Designing a minibinder against a Flavobacteriaceae esterase/lipase/thioesterase family protein

The target is an esterase/lipase/thioesterase family protein from Flavobacteriaceae, possibly just one domain of it.

Target sequence: MTITKHIILEEKHKKPIVTDVFYTNNNTPKPVIIFCHGYKGFKDWGAWDLMAEAFASAGYFFIKFNFSHNGGTVEQPIDFPDLEAFGNNNYTKELDDLEAVIDWIYKSSEFENNLDKTNINLIGHSEVVAL

Starting binder, 72 residues: GFFFKPLRRSEDDSEDDRIIALTTPNGTDAFIFRDQEDRSTIPALLIDEDEKVETYYFSSVKEAKKFVREYN

Modelled complex:
């Protein structure tokens, strides 16, 4: 299983999107899962790495990321060191972040042989309001 | 809980989803992966968001769904 953590997506947004990918590196185009953490969450919380491993083992190219304004930073992607960003988050910013992840999938040369960009699926965790 | 939403898929896909998201009677989240090369080996995940993910294998989607619906 191939795991690449801490991929930095730097788009037109003010804050970067920190991203992990989990997949079997077998040069087979696989359906893509984009996982969105919930409110007051982050990509490295709880069982999310175990979930990513399970989906990758089931034949998926699994992507999980921190929303740009979830309160984490590149230097500390866990917890909420940037409370100003956390407080300025909104639904529009989260939709823009998701669009950036999707655009990144479409432009990827590194992973293009292991993902099927015509088969993209969203999983969201709705622990509290926001999704 | 989790929700699942296809963002892009082929127009010739079947009406059934490739991934089935359910919950057990006591609220445990589960996923069943129906689109496997070996259709006699269907994985089902049970997810405890705090601590663990358990994988069980079934001979059919029907058996996997039954297990999830009866899980305590």
């Amino acid at each position: 299983m191939t795991i690449t953590k801490h991929i930095i997506l730097e788009e037109k947004h003010k804050k970067p999107i920190v991203t992990d990918v989990f997949y079997t590196n077998n040069n087979t185009p696989k359906p893509v899962i984009i996982f969105c953490h919930g409110y007051k969450g982050f990509k490295d919380w709880g069982a999310w790495d175990l979930m990513a491993e399970a989906f990758a083992s089931a034949g998926y190219f699994f992507i999980k990321f921190n929303f740009s304004h979830n309160g984490g930073t590149v230097e500390q992607p866990i917890d909420f060191p940037d409370l100003e960003a956390f407080g300025n988050n909104n639904y529009t910013k989260e939709l823009d972040d998701l669009e950036a992840v999707i655009d990144w999938i479409y432009k990827s040369s590194e992973f293009e042989n292991n993902l099927d960009k015509t088969n993209i699926n969203l999983i969201g965790h709705s622990e509290v309001v926001a999704l | 809980g989790f929700f699942f939403k296809p963002l892009r898929r082929s127009e010739d896909d079947s009406e059934d989803d490739r991934i089935i998201a359910l919950t057990t009677p006591n609220g445990t989240d589960a996923f069943i992966f129906r689109d496997q090369e070996d259709r006699s080996t269907i994985p089902a995940l049970l997810i405890d968001e705090d601590e663990k993910v358990e994988t069980y294998y079934f001979s059919s989607v029907k058996e996997a769904k039954k297990f999830v619906r009866e899980y305590n």

The site has two parts. The binder's first strand pairs with the target strand running from I120 to S126, while other binder strands and loops cover a largely hydrophobic, mostly helical patch that includes target W48, M51, F55, A58 and Y60.

All structures and binding changes here are computed, with no laboratory measurement. Each candidate makes replacements in the binder and is compared with the working design, the best so far, which changes only when a candidate is predicted to beat it.

Candidate 1 is R8P/E49P. Binder R8 hydrogen-bonds to target Y106, rests on Y106 and T118, and pairs its backbone with I120. Binder E49 lies against target W45 and W48, hydrogen-bonds to H125 and the A47 backbone, and sits near the like-charged E127. Following R8P/E49P, the binder is predicted to bind about as tightly as the starting design, which stays. P8 makes no lasting contact, while P49 keeps the tryptophans and A47 but loses H125. Relief of charge repulsion may offset the losses.

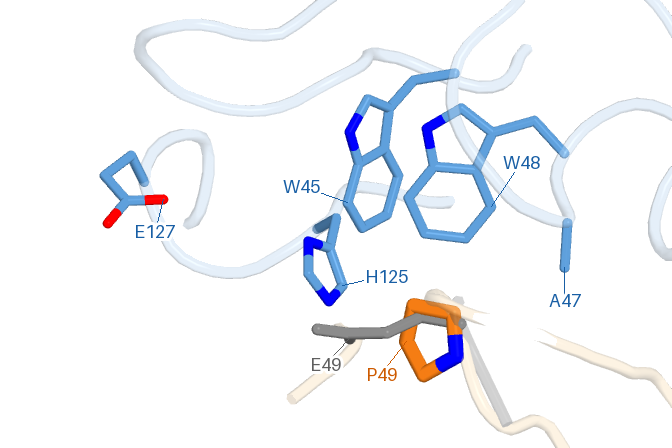
E49P beside target W45, A47, W48, H125 and E127, with the old side chain gray, the new one orange and target residues blue. These views use one predicted model apiece and draw its polar contacts as dashes; the text counts only contacts that most of the models share.

Candidate 2 is R8V, replacing on its own the arginine that reaches target Y106, T118 and I120. Its computed effect on binding is favorable, and it becomes the working design. V8 gives up Y106 but keeps the backbone bond and packs against target T118 and I120. Valine branches at its beta carbon and favors strands, so it plausibly steadies the pairing.

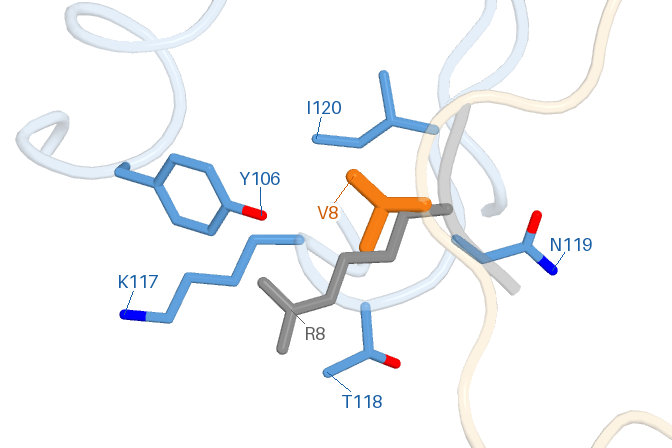
R8V with target Y106, T118 and I120.

Candidate 3 is R9I, at a first-strand residue that only grazes target T118. Put simply, the binder is expected to stick less tightly, and R9I is dropped. I9 merely brushes target T118 and N121, so the contacts do not explain the loss.

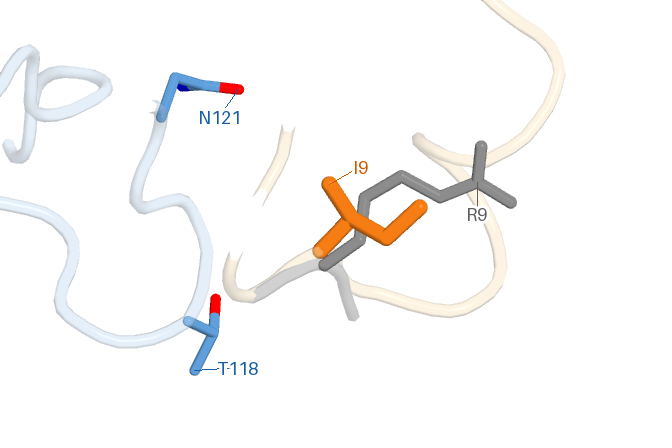
R9I with target T118 and N121.

Candidate 4 is V8I/D13E. Binder V8 sits on target T118 and I120, and loop residue D13 skims target N119. With both replacements, predicted binding is about the same, and neither is kept. I8 retains valine's contacts and reaches target Y106, while E13 remains marginal. Isoleucine is also beta-branched, which may make it an even exchange.

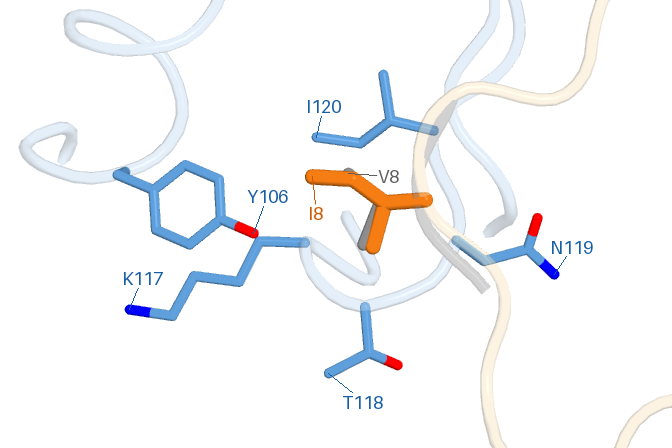
V8I with target Y106, T118 and I120.

Candidate 5 is L7M/L45K. Binder L7 pairs with the target I120 backbone and packs on I120 and L122, while binder L45 covers target A54 and F55. The computed call is strongly unfavorable, and the pair is dropped. The model cannot place this binder reliably, so there are no new contacts to read. A charged lysine on a hydrophobic patch is a likely cause, though methionine may contribute.

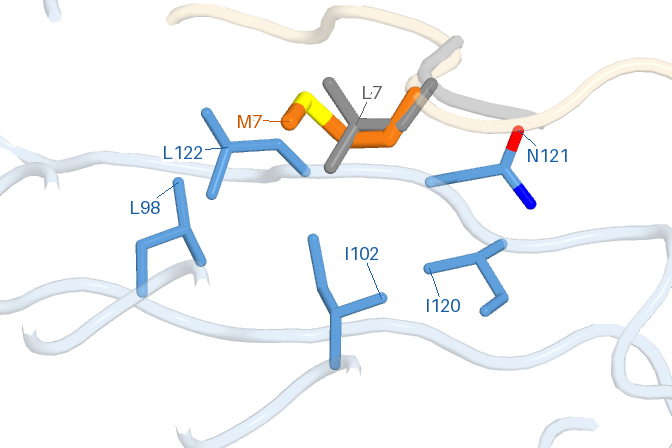
L7M with target I102, I120 and L122.

Candidate 6 is P6Q/K52R. Binder P6 lightly touches target I120 and N121, and binder K52 does the same at target A47 and L50. Put simply, the pair is predicted to loosen the binder's hold, and it is discarded. Q6 adds a faint contact with target N119, and R52 leaves L50. Such marginal changes give no clear reason for the decline.

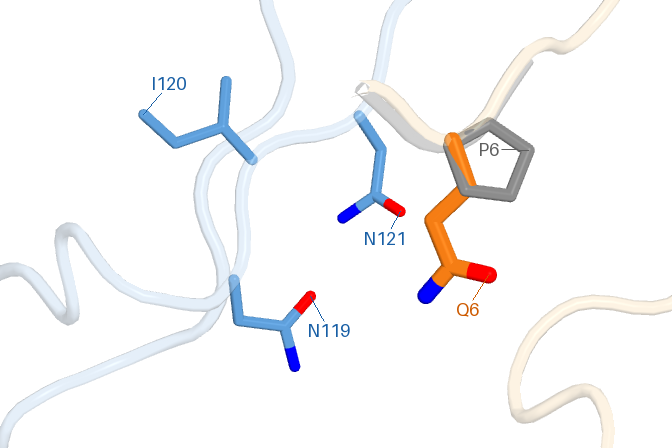
P6Q with target N119, I120 and N121.

Candidate 7 is R18K/L45W. Binder R18 grazes target P31, Y60 and N119, and binder L45 rests on target A54 and F55. Following these replacements, the binder is expected to bind much less tightly, so the working design stands. K18 has no persistent contact. W45 of the binder spreads onto target A58, while binder F33 loses target A58 and Y60, and binder Q36 loses its bond to A58. The large ring probably crowds its neighbors, although R18K is not tested separately.

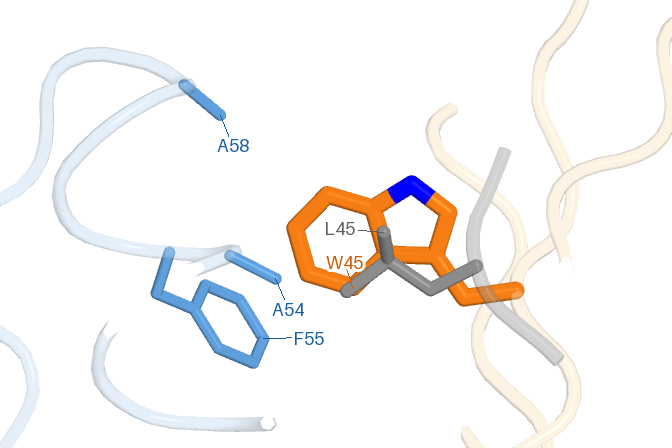
L45W with target A54, F55 and A58.

Candidate 8 is P6L/F33W. Binder P6 skirts target I120 and N121, and binder F33 nestles against target F55, A58 and Y60. The predicted effect on binding is strongly unfavorable, and neither is retained. L6 touches the target only lightly, and W33 keeps phenylalanine's partners, but the binder shifts. Its F2 loses target F35 and I123, and its F4 also loses I123. Either replacement could be driving the movement.

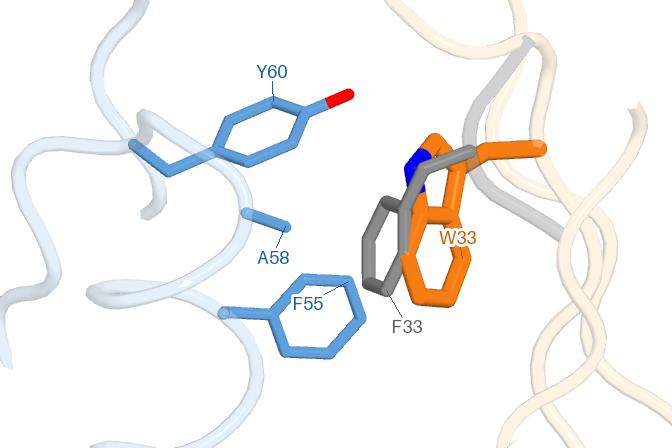
F33W with target F55, A58 and Y60.

Candidate 9 is K5V/D35N. Binder K5 pairs its backbone with target L122, and loop residue D35 has no stable contact. Put simply, the binder is predicted to stick far more tightly, and both replacements enter the working design. V5 keeps the backbone bond and adds packing on target L122, while N35 settles against target A58. Nearby, binder R34 gains a hydrogen bond to target Y60 and binder Q36 reaches target P31. A strand-favoring valine and a loop with one charge fewer could both help, and their shares cannot be separated.

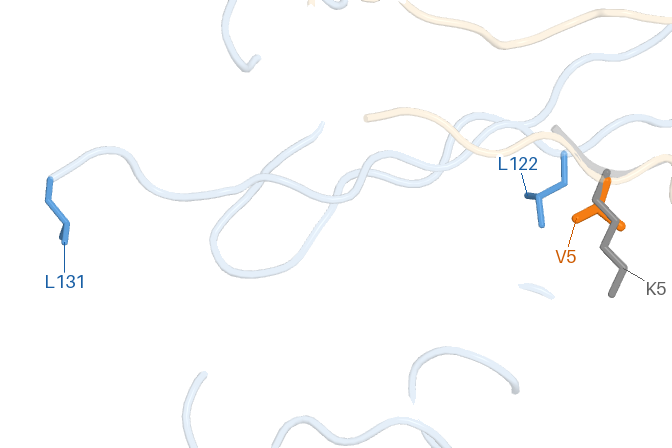
K5V with target L122 and L131.

Candidate 10 is R34K/E51Q. Binder R34 has a backbone hydrogen bond with target Y60, and binder E51 lies against target G46. After these replacements, modelled binding is much weaker, and they are dropped. K34 loses steady contact, Q51 only brushes target G46 and A47, and binder N35 leaves target A58. Though conservative, the changes appear to loosen both loops.

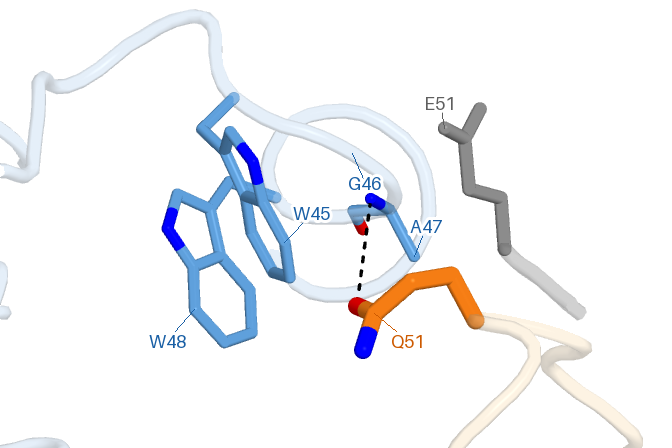
E51Q with target W45, G46, A47 and W48.

Candidate 11 is D29N, at a third-strand position with no consistent target contact. The computed call is neutral, and the working design is unchanged. N29 also stays clear of the target, though binder E51 loses target G46. The charge at position 29 seems to matter little.

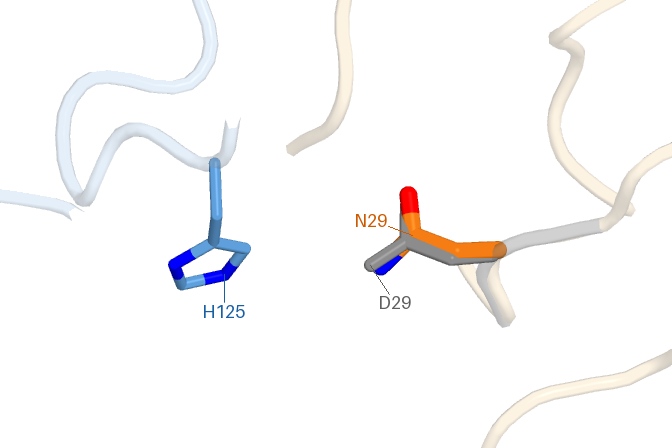
D29N with target H125.

Candidate 12 is L7I, replacing the leucine that pairs with target I120 and packs on I120 and L122. Put simply, the binder is expected to stick about as before, so leucine stays. I7 preserves those contacts and adds target I102. Either branched hydrocarbon appears to fit, and the added contact brings no clear gain.

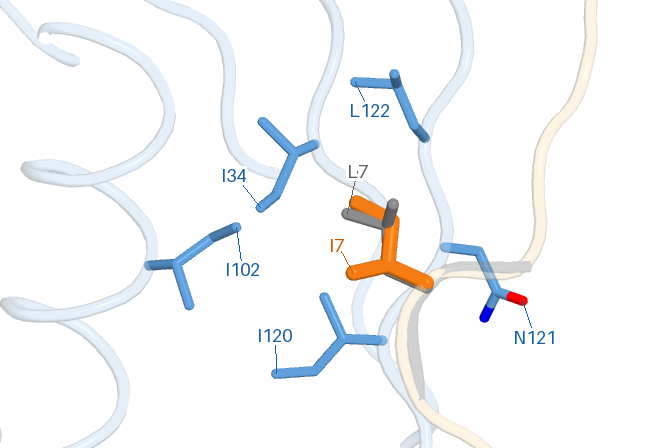
L7I with target I102, I120 and L122.

Candidate 13 is V8Y/Q36V. Binder V8 packs on target T118 and I120 and bonds to the I120 backbone. Binder Q36 lies against target P31, G59 and Y60, hydrogen-bonding to Y60 and the A58 backbone. Following V8Y/Q36V, the binder is predicted to bind less tightly, and the pair is set aside. Y8 loses its backbone bond and only skims the target, and binder S10 loses its pairing with target T118. V36 keeps the packing but not the Y60 bond. A frayed strand end and that missing bond are both plausible causes.

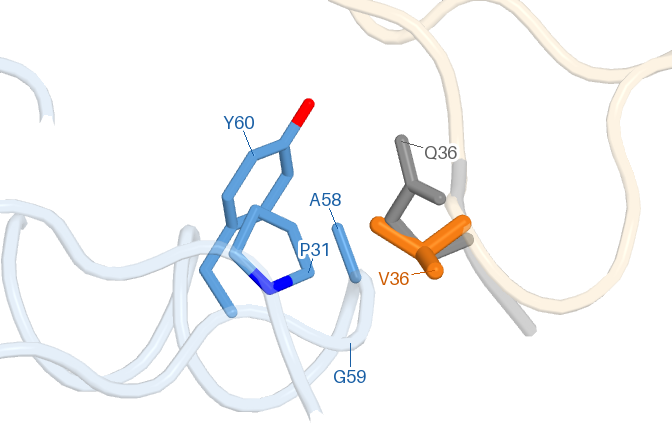
Q36V with target P31, A58, G59 and Y60.

Candidate 14 is F2L/I47T. Binder F2 contacts target F35, W48, M51, I123 and H125, and binder I47 packs on target M51. The predicted effect is favorable, and the pair joins the working design. L2 keeps only target W48 and H125, and T47 just grazes target A47. However, binder F3 gains target H125, binder L45 moves from target A54 to M51, and binder E49 pairs with the target A47 backbone. The smaller side chains may let their neighbors seat better, though neither can be credited alone.

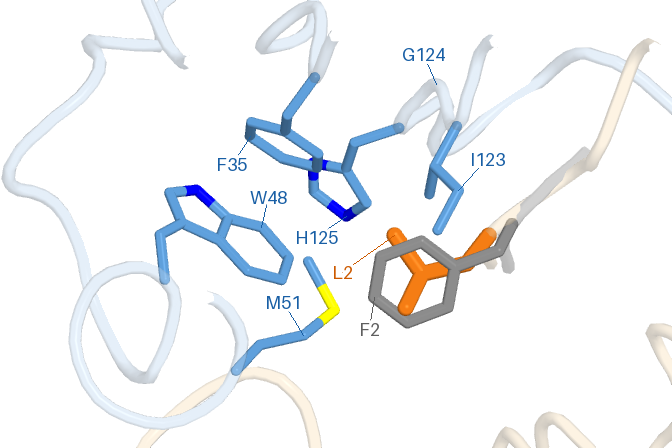
F2L with target F35, W48, M51, I123 and H125.

Candidate 15 is D13A/E37F. Binder D13 lightly touches target N119, and binder E37 packs on target A58 and G59. Put simply, the modelled hold is far weaker, and both are dropped. Neither new residue keeps a steady contact, and binder V8, L45 and E49 also lose contacts. Removing two acidic loop residues may unsettle how the whole binder sits.

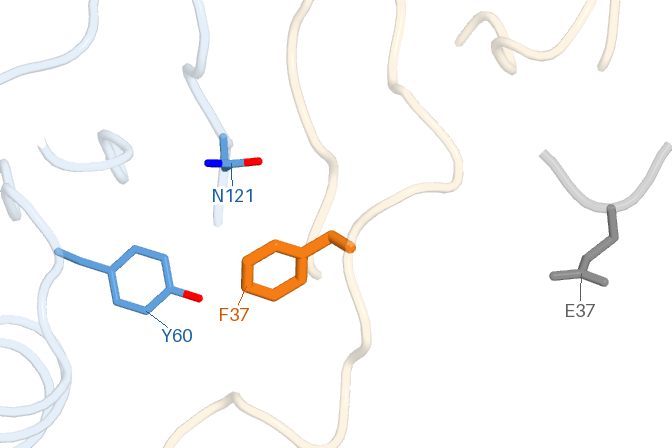
E37F with target Y60 and N121, the old binder laid onto the new pose.

Candidate 16 is F33W alone, at the ring that meets target F55, A58 and Y60. Following F33W, the binder is predicted to bind much less tightly, so phenylalanine stays. W33 has the same partners, but binder R34 and Q36 lose their hydrogen bonds to target Y60, and binder E37 leaves target A58. The larger ring likely displaces this loop, and may also account for the outcome of candidate 8.

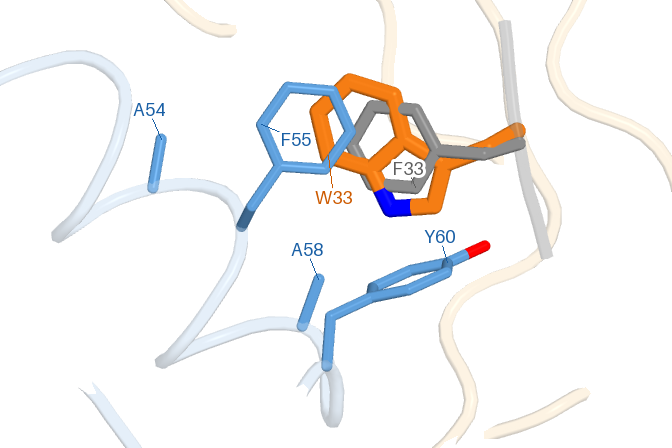
F33W with target A54, F55, A58 and Y60.

Candidate 17 is V8P/E49P. Binder V8 pairs with target I120 and packs on T118 and I120, while binder E49 rests on target W48 and bonds to H125 and the A47 backbone. The computed call is strongly unfavorable, and the pair is discarded. No reliable binding arrangement emerges. Proline lacks the backbone NH used in strand pairing, but the same two prolines were tolerated in candidate 1, so their cost seems to depend on the surrounding design.

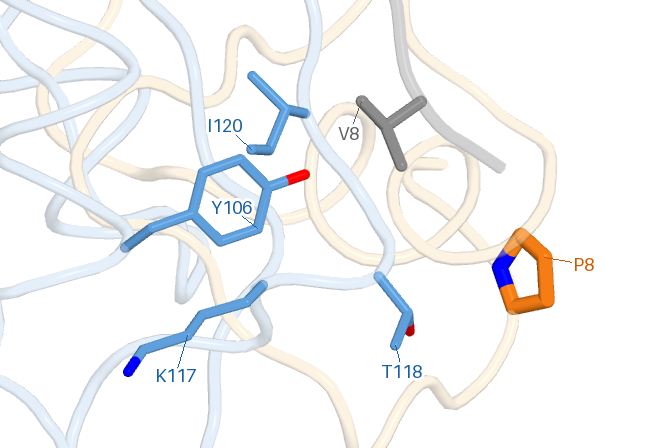
V8P with target Y106, T118 and I120, the variant laid onto the earlier design's pose.

Candidate 18 is K52Q, at a loop residue that brushes target A47 and L50. Put simply, the binder is expected to stick about as before, and lysine stays. Q52 makes the same faint contacts, suggesting that this peripheral charge contributes little.

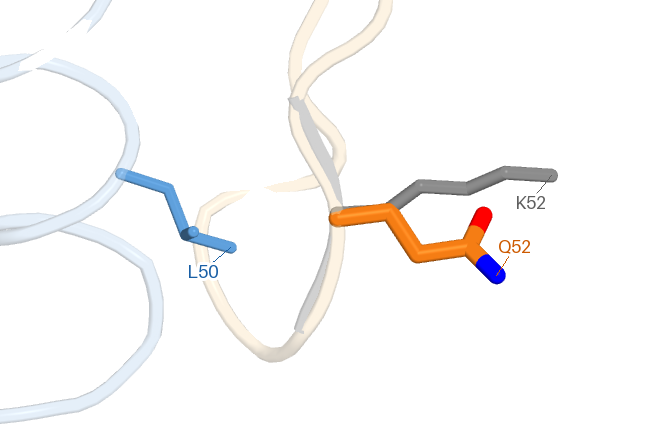
K52Q with target L50.

The best design overall is candidate 14, carrying F2L/K5V/R8V/D35N/I47T. It is predicted to bind far better than the starting design, with a confidently modelled interface.

Final sequence: GLFFVPLVRSEDDSEDDRIIALTTPNGTDAFIFRNQEDRSTIPALLTDEDEKVETYYFSSVKEAKKFVREYN

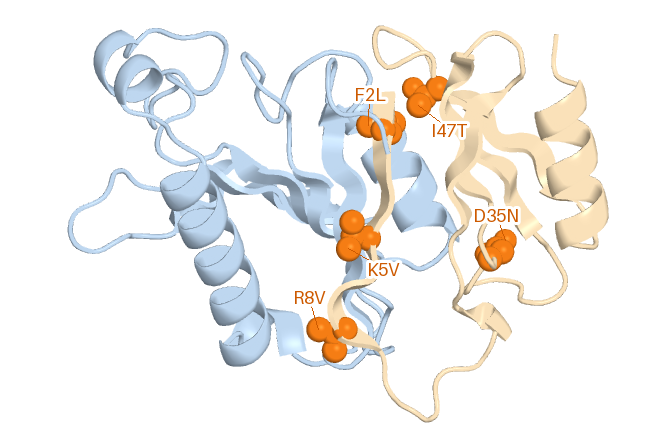
The final complex, with the target pale blue, the binder pale orange and the side chains that differ from the start as orange spheres.

The predictions favor a binder whose first strand pairs along target T118 to S126, through binder positions 1, 3, 5, 7, 8 and 10. Compact hydrophobic side chains suit this strand: valine or isoleucine at 8, leucine or isoleucine at 7, and valine at 5. That valine arrived together with asparagine at 35, just as leucine at 2 arrived with threonine at 47, so these are best kept as pairs.

On the helical patch, the predictions favor phenylalanine at binder 33 and leucine at 45, with binder F31 and V53 completing the cover of target L50, M51 and F55. Around this core, binder R34 and Q36 hydrogen-bond to target Y60, binder E37 rests on target A58 and G59, and binder E49 bonds to target A47 and H125.

The clearest things to avoid are tryptophan at binder 33 and isoleucine at 9, each predicted to weaken binding on its own. Lysine or tryptophan at 45, tyrosine at 8, replacements of P6, R34, Q36 or E37, and prolines at 8 and 49 in the improved design are also suspect, though tested only in combinations. More contact is not reliably better here, and the predictions favor side chains that leave the strand pairing and neighboring loops in place.